Engineer: This site on the DUF3892 domain-containing protein from Tenacibaculum maritimum mixes aromatic and aliphatic side chains with histidines and charged groups, spread over strands and loops. How does a nanobody cover the greasy parts without leaving polar groups buried and unpaired?

The target sequence is: MATYGISGAWEDATGAITHYTLHLIINHQIRKASIETKADVIQLVNNPKNTVNTLTWDYSSCNWKYGKTVHTVTRNNDTYLRSGPNNQQTDNLKHLIHYLI

The starting nanobody is: QWQLVESGGGLVQAGGSLRLSCTASGFTVSRGVMGWYRQTAGNEREWVAAIFPDGYTLYADSVKGRFTISRDNAKNTVYLQMNSLKPEDTAVYYCAAWALREDDEFGLHEYWGQGTPVTVSS

Folding the sequences together gives this model.
């Protein structure tokens, strides 16, 4: 069982997400970031032995805060990541840092 | 300590080619997102190209087919090969990175070079 955090997303010129910033979490300790493809992160989220949460930086405590659990959603043959109960196609990681290239 | 240094800019006639280089110190280019931007006077910086750790590349529509981003991990350097240059490619070109610092691997840090001017004469 592995725990991961997603702290950011990378968008291409059309606004489609290509990569996420991912952290391994061990014993509640957030490890170094890596930049992983959307497909690889979807596979991590779809594995029932894994737990994946969003991470946001809390400036008042100078530390990461755990956000919501991440799920996959498939629409029109596309698979997306989302957090929380919304059914919006592009939504639920919107509170993360989005890198527009 | 943490730097991006661009080189390779200059004056070139339309239809010509240039290769820009961007060497990083203090972080590893293959573990970050590396990009090229350009700016003309009075305008915001415009994204040109990016390369991701897995080798995935992206290009602005205005440069697709003419520009190629690549990297040499052994030299910790990113390149922009610019072919079939047009006068509208005239700009200051900046290298940018979103990368882990060697001494702080928990968050991505944003780095910019000083810019290298490119002039394409007609």
């Amino acid at each position: 069982m592995a725990t991961y955090g997603i702290s950011g997303a990378w968008e291409d010129a059309t606004g489609a997400i290509t990569h996420y910033t991912l952290h391994l979490i061990i014993n509640h300790q957030i490890r170094k970031a890596s930049i992983e493809t959307k497909a690889d992160v979807i596979q991590l989220v779809n594995n029932p032995k894994n737990t994946v949460n969003t991470l946001t930086w809390d400036y008042s405590s100078c530390n990461w805060k755990y956000g919501k659990t991440v799920h996959t959603v498939t629409r029109n043959n596309d698979t997306y990541l989302r957090s929380g109960p919304n059914n919006q196609q592009t939504d639920n990681l919107k509170h993360l840092i989005h890198y527009l290239i | 300590q943490w730097q991006l240094v661009e080189s390779g800019g200059g004056l070139v006639q339309a239809g010509g080619s240039l290769r820009l280089s961007c060497t990083a110190s203090g972080f590893t280019v293959s573990r970050g997102v590396m990009g090229w931007y350009r700016q003309t006077a009075g305008n915001e910086r415009e994204w040109v190209a990016a390369i991701f750790p897995d080798g995935y590349t992206l290009y602005a529509d205005s440069v697709k087919g003419r520009f190629t981003i690549s990297r040499d991990n052994a030299k910790n350097t990113v390149y922009l090969q610019m072919n079939s240059l047009k006068p509208e490619d005239t700009a200051v070109y900046y290298c940018a990175a979103w990368a882990l610092r060697e001494d702080d691997e928990f968050g991505l840090h944003e780095y910019w070079g000083q810019g290298t001017p490119v002039t394409v004469s007609s």

Analyst: Comparing variants helps answer that. All structures here are computed, and each verdict on binding is a prediction from the modelled interface, not a measurement. Numbering runs sequentially along each chain. Each candidate is compared with the reference, the best design so far. Initially that is the starting nanobody, which the model cannot place reliably on the target.

Engineer: What does serine in place of Phe106, in the binder's CDR3, do?

Analyst: Predicted binding is improved, and this becomes the reference. A credible pose appears, with the backbone of Ser106 hydrogen-bonded to target His23. A smaller side chain may let the main chain settle against the target.

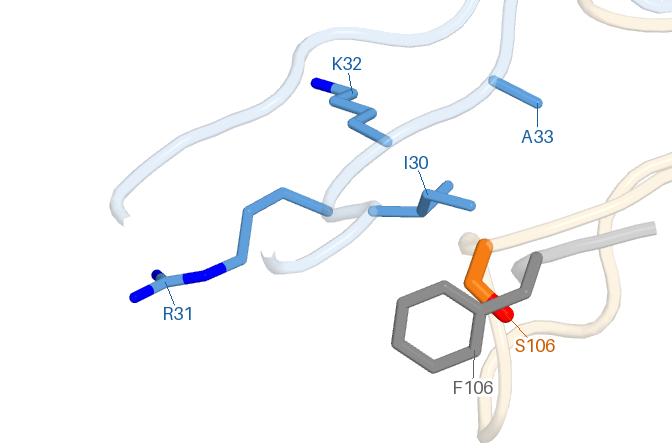
Serine in place of binder Phe106, with the old side chain gray, the new one orange, and target Ile30, Arg31, Lys32 and Ala33 blue. In every panel, a dashed line is a polar contact in that particular model; the text counts only contacts that most of the models share.

Engineer: And threonine in place of Ser106?

Analyst: Predicted binding is unchanged, so serine stays. Threonine keeps the backbone bond to target His23 and adds contact with target Arg31. Its extra methyl group seems to fit without adding much.

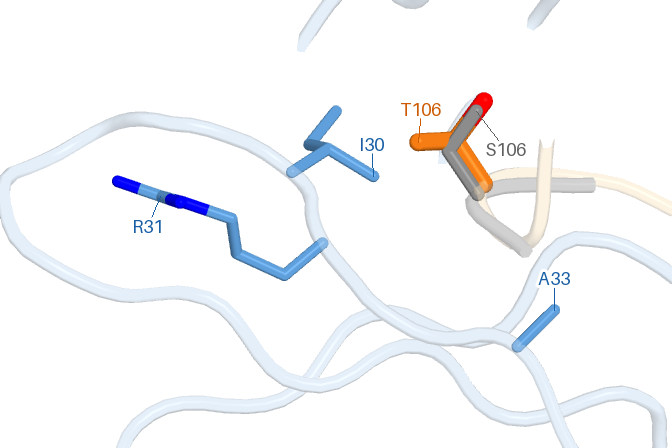
Threonine in place of binder Ser106, near target Ile30, Arg31 and Ala33.

Engineer: What about aspartate in place of Glu105, next door?

Analyst: That candidate is less likely to bind, by the model, and is set aside. Glu105 makes a backbone-to-backbone hydrogen bond with target Ala33, whereas the aspartate version has no dependable pose. Either residue could make that bond, so the contacts do not explain the loss.

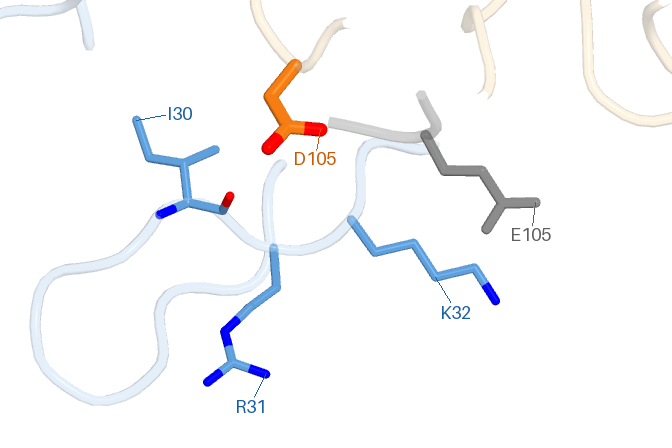
Aspartate in place of binder Glu105, laid onto the reference pose near target Ile30, Arg31 and Lys32.

Engineer: In CDR2, how does tryptophan in place of Phe52 fare?

Analyst: It leaves predicted binding about level, and Phe52 stays. Both rings lie against target Trp10 and His19. Tryptophan also hydrogen-bonds to that histidine and reaches target Ile101, but binder Leu58 loses its own contact with Ile101, so gains and losses may cancel.

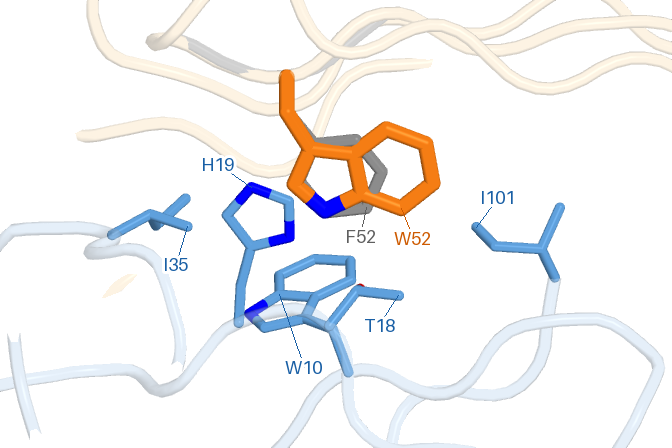
Tryptophan in place of binder Phe52, among target Trp10, Thr18, His19, Ile35 and Ile101.

Engineer: And serine in place of Phe52?

Analyst: Predicted binding is greatly reduced, and the model can no longer place the binder with confidence. A small hydroxyl side chain probably cannot replace the broad nonpolar face that phenylalanine offers target Trp10 and His19.

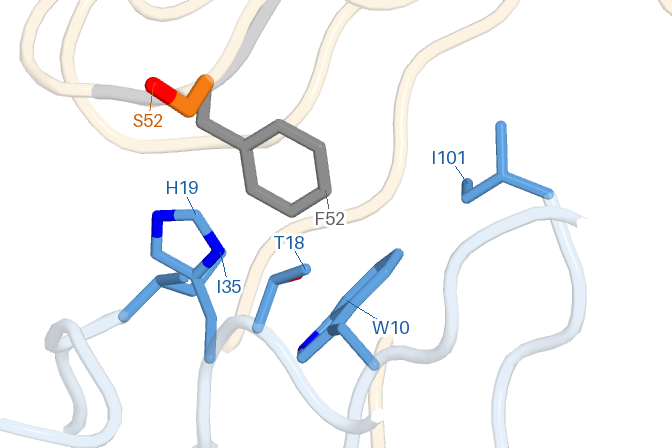
Serine in place of binder Phe52, laid onto the reference pose near target Trp10, His19 and Ile35.

Engineer: What happens with glutamine in place of Tyr56 in CDR2, plus glycine in place of Trp98 in CDR3?

Analyst: The model finds this candidate far less likely to bind. In the reference, Tyr56 rests against target Thr18 and His19, and Trp98 against target Trp10 and Tyr99. With both rings gone, no reliable pose emerges. Lost aromatic packing is a plausible cause, but the two mutations cannot be judged separately.

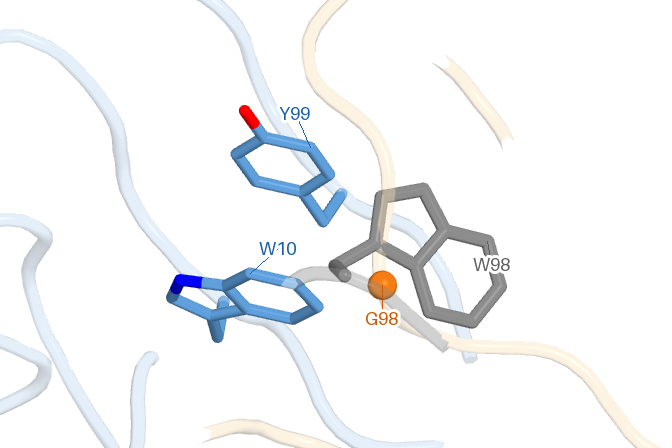
Glycine in place of binder Trp98, laid onto the reference pose beside target Trp10 and Tyr99.

Engineer: How about valine in place of Ala50, in CDR2?

Analyst: Predicted binding is essentially the same, so alanine remains. Either side chain meets target Ile101, and valine's added carbons find no new partner.

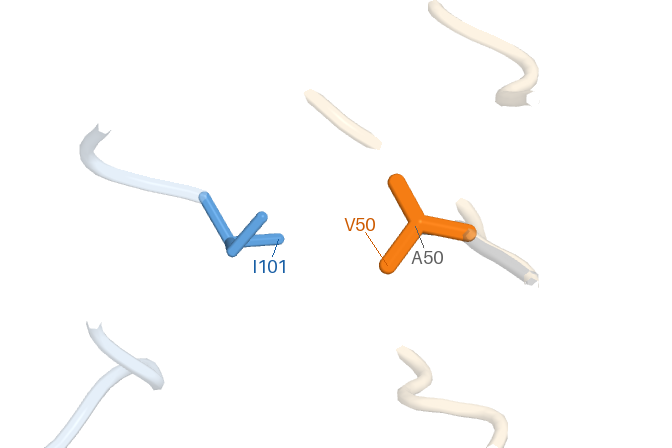
Valine in place of binder Ala50, beside target Ile101.

Engineer: Back in CDR3, what does tyrosine in place of Ser106 do?

Analyst: It reduces predicted binding. The pose that held this residue's backbone against target His23 becomes uncertain. Tyrosine has a hydroxyl, like serine, yet behaves more like the original phenylalanine, which suggests that bulk is the trouble.

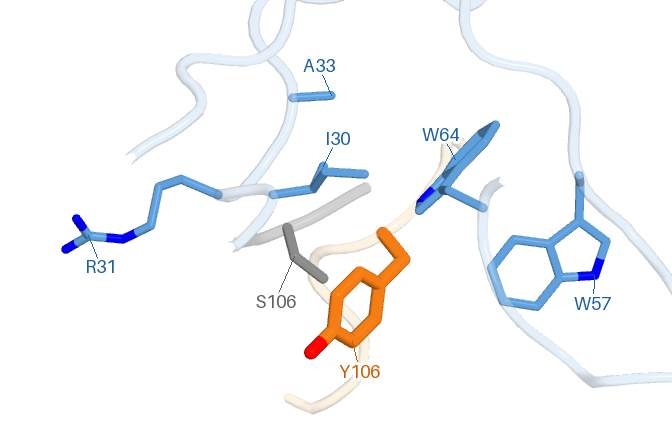
Tyrosine in place of binder Ser106, with target Ile30, Arg31, Ala33, Trp57 and Trp64.

Engineer: And proline in place of Leu100, in the same loop?

Analyst: By the model, this one is more likely to bind, and Pro100 joins Ser106 in the reference. Leucine sits against target Ala33, which proline only grazes, while the binder's Arg31 gains a hydrogen bond to that alanine's backbone. Proline restricts main-chain rotation, so it may help by shaping the loop, though that is an inference.

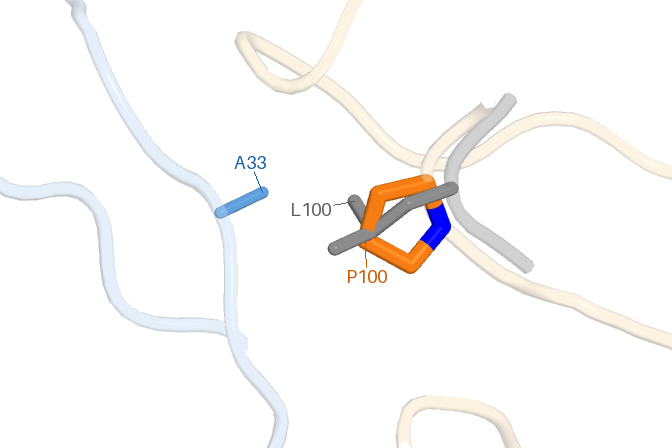
Proline in place of binder Leu100, beside target Ala33.

Engineer: What about alanine in place of the binder's Arg31, in CDR1, together with glutamate in place of Asp54, in CDR2?

Analyst: Predicted binding is unchanged, and neither is carried forward. Alanine gives up the bond to the backbone of target Ala33 and just brushes target Ile35. Glutamate preserves aspartate's hydrogen bond to target His19 and its contact with target Thr37, and also leans on the histidine. Both mutations may be harmless, or they may offset each other.

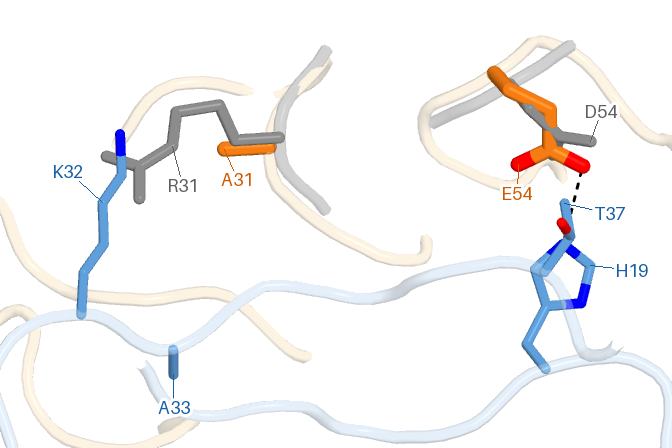
Glutamate in place of binder Asp54 and alanine in place of binder Arg31, with target His19, Lys32, Ala33 and Thr37.

Engineer: How does histidine in place of Leu108, in CDR3, compare?

Analyst: Predicted binding is sharply reduced. Leucine nestles against target Thr21 and Ile35, and with histidine the placement becomes unreliable. That patch presumably suits an aliphatic side chain better than a flat, polar ring that is costly to take out of water.

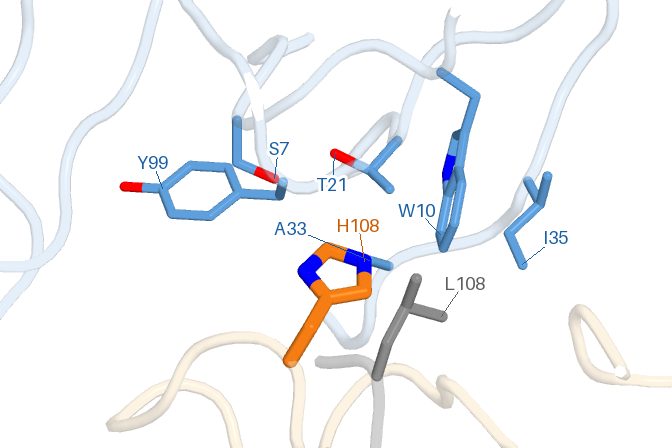
Histidine in place of binder Leu108, near target Trp10, Thr21, Ile35 and Tyr99.

Engineer: And tyrosine in place of the binder's Arg31?

Analyst: The candidate is about as likely to bind, by the model, so the reference stands. Tyrosine loses the hydrogen bond to the backbone of target Ala33 and only skims target Ile35. Binder Phe52 also loses a contact it has with target Ile101 in this reference. Apparently the arginine's bond contributes little.

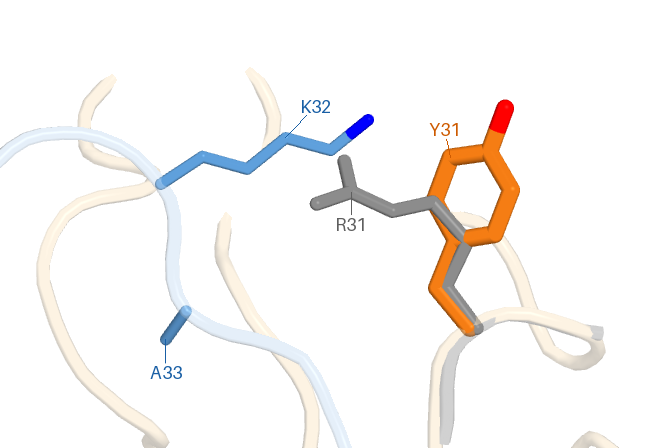
Tyrosine in place of binder Arg31, near target Lys32 and Ala33.

Engineer: What comes of alanine in place of Asp54 with histidine in place of Ser106?

Analyst: A large reduction in predicted binding, with no trustworthy pose. Alanine removes the carboxylate that bonds to target His19 beside Thr37. Histidine puts a ring where serine fits against target Ile30 and bonds through its backbone to target His23. Either mutation, or both, could be responsible.

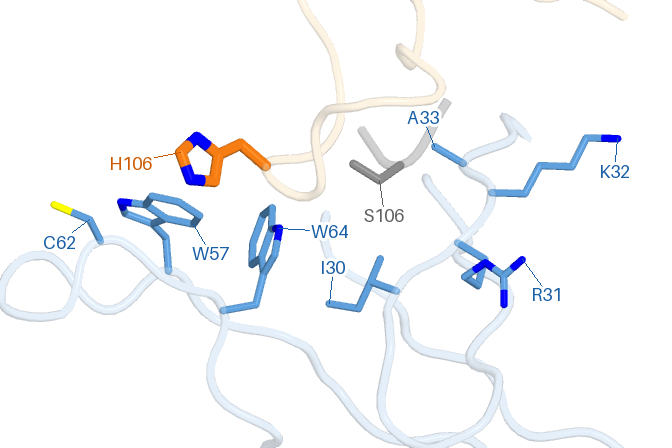
Histidine in place of binder Ser106, laid onto the reference pose near target Ile30, Arg31, Trp57 and Trp64.

Engineer: And tryptophan in place of Asp54, alone?

Analyst: That is much less likely to bind, according to the model, which finds no convincing arrangement. Aspartate and glutamate can both hydrogen-bond to target His19 while fitting beside Thr37. A bulky indole probably cannot, although lost charge and added size are not separated here.

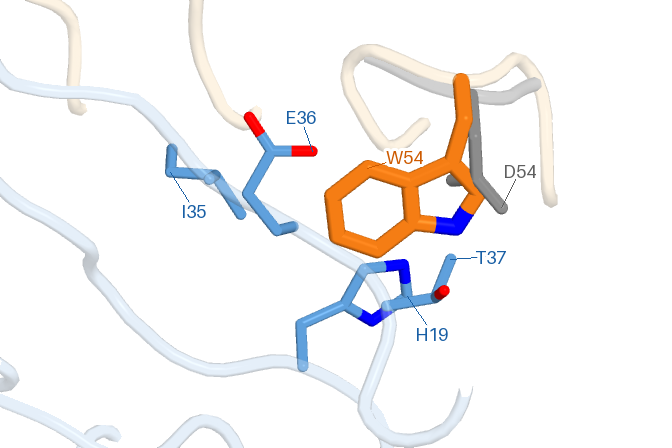
Tryptophan in place of binder Asp54, laid onto the reference pose near target His19, Ile35, Glu36 and Thr37.

Engineer: In CDR3, what about aspartate in place of Glu105 together with isoleucine in place of Gly107?

Analyst: Predicted binding is improved, and both enter the reference. Glycine hardly reaches target His23 and Ala33, whereas isoleucine lies against target Trp57 and Trp64. Asp105 keeps the backbone bond to target Ala33, forms a salt bridge with target Arg31 and hydrogen-bonds to the backbone of target Lys32, resting against both basic residues. Binder Ser106 gains a backbone bond to target Trp64 and leaves target Ile30, while binder Arg31 loses its bond to target Ala33.

Aspartate alone was unfavorable earlier, before Pro100 was present, so context may matter. Perhaps isoleucine anchors the loop on the tryptophans and positions the shorter acid, but no candidate isolates its effect.

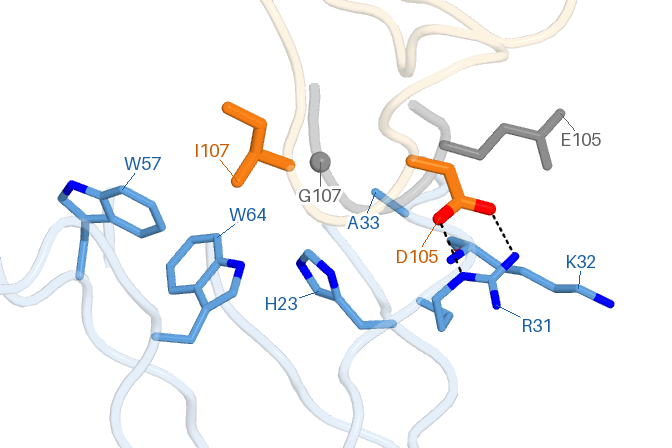
Aspartate in place of binder Glu105 and isoleucine in place of binder Gly107, with target His23, Arg31, Lys32, Ala33, Trp57 and Trp64.

Engineer: What does glutamine in place of Phe52 do?

Analyst: It greatly reduces predicted binding. Phenylalanine now contacts target Trp10, His19 and Ile35. With glutamine the binder adopts a different pose, in which this residue makes only glancing contact with target Tyr59 and Ile97. As with serine, a polar side chain seems a poor substitute for the ring.

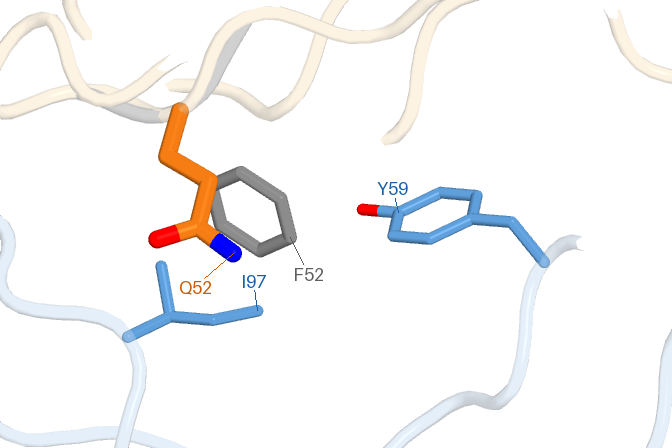
Glutamine in place of binder Phe52, with the old binder laid onto the new pose near target Tyr59 and Ile97.

Engineer: And alanine in place of the binder's Val33, in CDR1?

Analyst: Predicted binding holds steady, and valine stays. Alanine still meets target Trp10 but no longer reaches target Ile35, while binder Leu108 picks up contact with target Ala33. Valine's extra bulk appears dispensable.

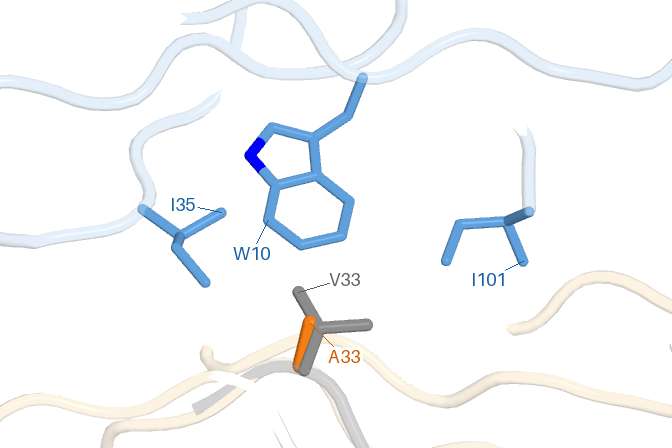
Alanine in place of binder Val33, near target Trp10, Ile35 and Ile101.

Engineer: How about serine in place of the binder's Arg31?

Analyst: There is no real change in predicted binding, so arginine remains. In this reference it only brushes target Ile35, and serine does the same, as one would expect at the rim of an interface.

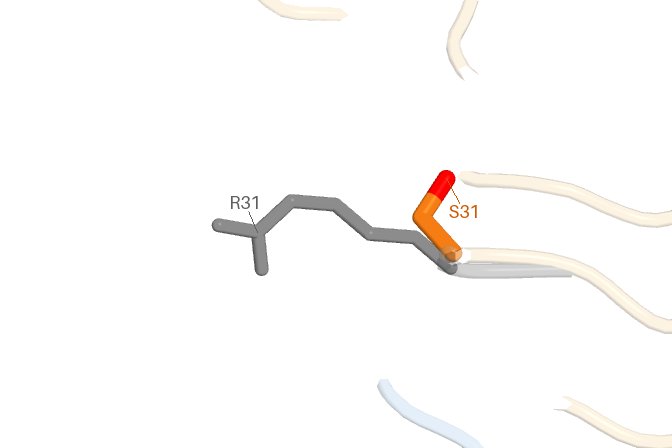
Serine in place of binder Arg31, with no target residue close enough to be drawn.

Engineer: What about glutamate in place of Asp105 with phenylalanine in place of Ser106?

Analyst: The pair is far less likely to bind, by the model. Glutamate moves the salt bridge from target Arg31 to Lys32 and loses the hydrogen bonds to that lysine's backbone, though the bond to target Ala33 survives. Phenylalanine contacts target Ile30, Trp57 and Trp64 and keeps the backbone bond to Trp64, but loses the one to target His23. Elsewhere, binder Phe52 parts from target Ile35, and binder Leu108 gains target Ala33. The added packing seems not to repay the lost hydrogen bonds, though neither mutation can take the blame alone.

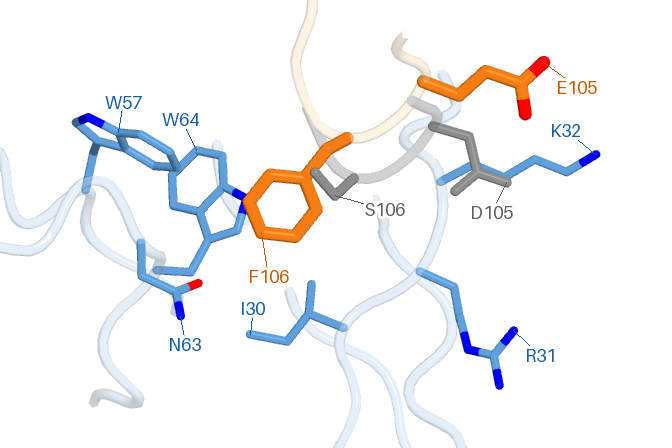
Phenylalanine in place of binder Ser106 and glutamate in place of binder Asp105, near target Ile30, Arg31, Lys32, Trp57 and Trp64.

Engineer: Which design ranks best overall?

Analyst: The one carrying Pro100, Asp105, Ser106 and Ile107, all in CDR3. Its predicted binding is greatly improved over the start, although confidence in its modelled interface is only moderate.

Its sequence is: QWQLVESGGGLVQAGGSLRLSCTASGFTVSRGVMGWYRQTAGNEREWVAAIFPDGYTLYADSVKGRFTISRDNAKNTVYLQMNSLKPEDTAVYYCAAWAPREDDDSILHEYWGQGTPVTVSS

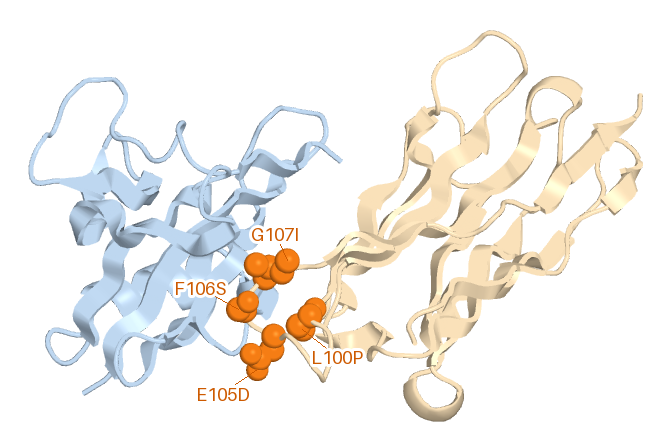
The whole final complex, with the target pale blue, the binder pale orange and the side chains that differ from the start as orange spheres.

Engineer: So what does this target want from a binder?

Analyst: The predictions favor nonpolar cover around target Trp10 and Ile35, with an aromatic ring at binder position 52 and leucine at 108. They also favor an acid at binder position 54, hydrogen-bonded to target His19. Binder Tyr56 and Trp98 are worth keeping, though they are assessed only as a pair. Binder Trp47, Pro53 and Leu58 touch target Ile101, Ile35 and Asp12 respectively, but their importance is untested.

In CDR3, the predictions favor proline at 100 and a small residue at 106, whose backbone bonds to target His23 and Trp64. They favor aspartate at 105 in combination with isoleucine at 107, so that the acid meets target Arg31, the main chain pairs with target Lys32 and Ala33, and the isoleucine covers target Trp57 and Trp64.

Binder positions 31, 33 and 50 tolerate the substitutions examined. What to avoid in the binder, by the model, is a polar, nonaromatic residue at 52, tryptophan at 54, a bulky ring at 106, histidine at 108, and removing the rings at 56 and 98 together.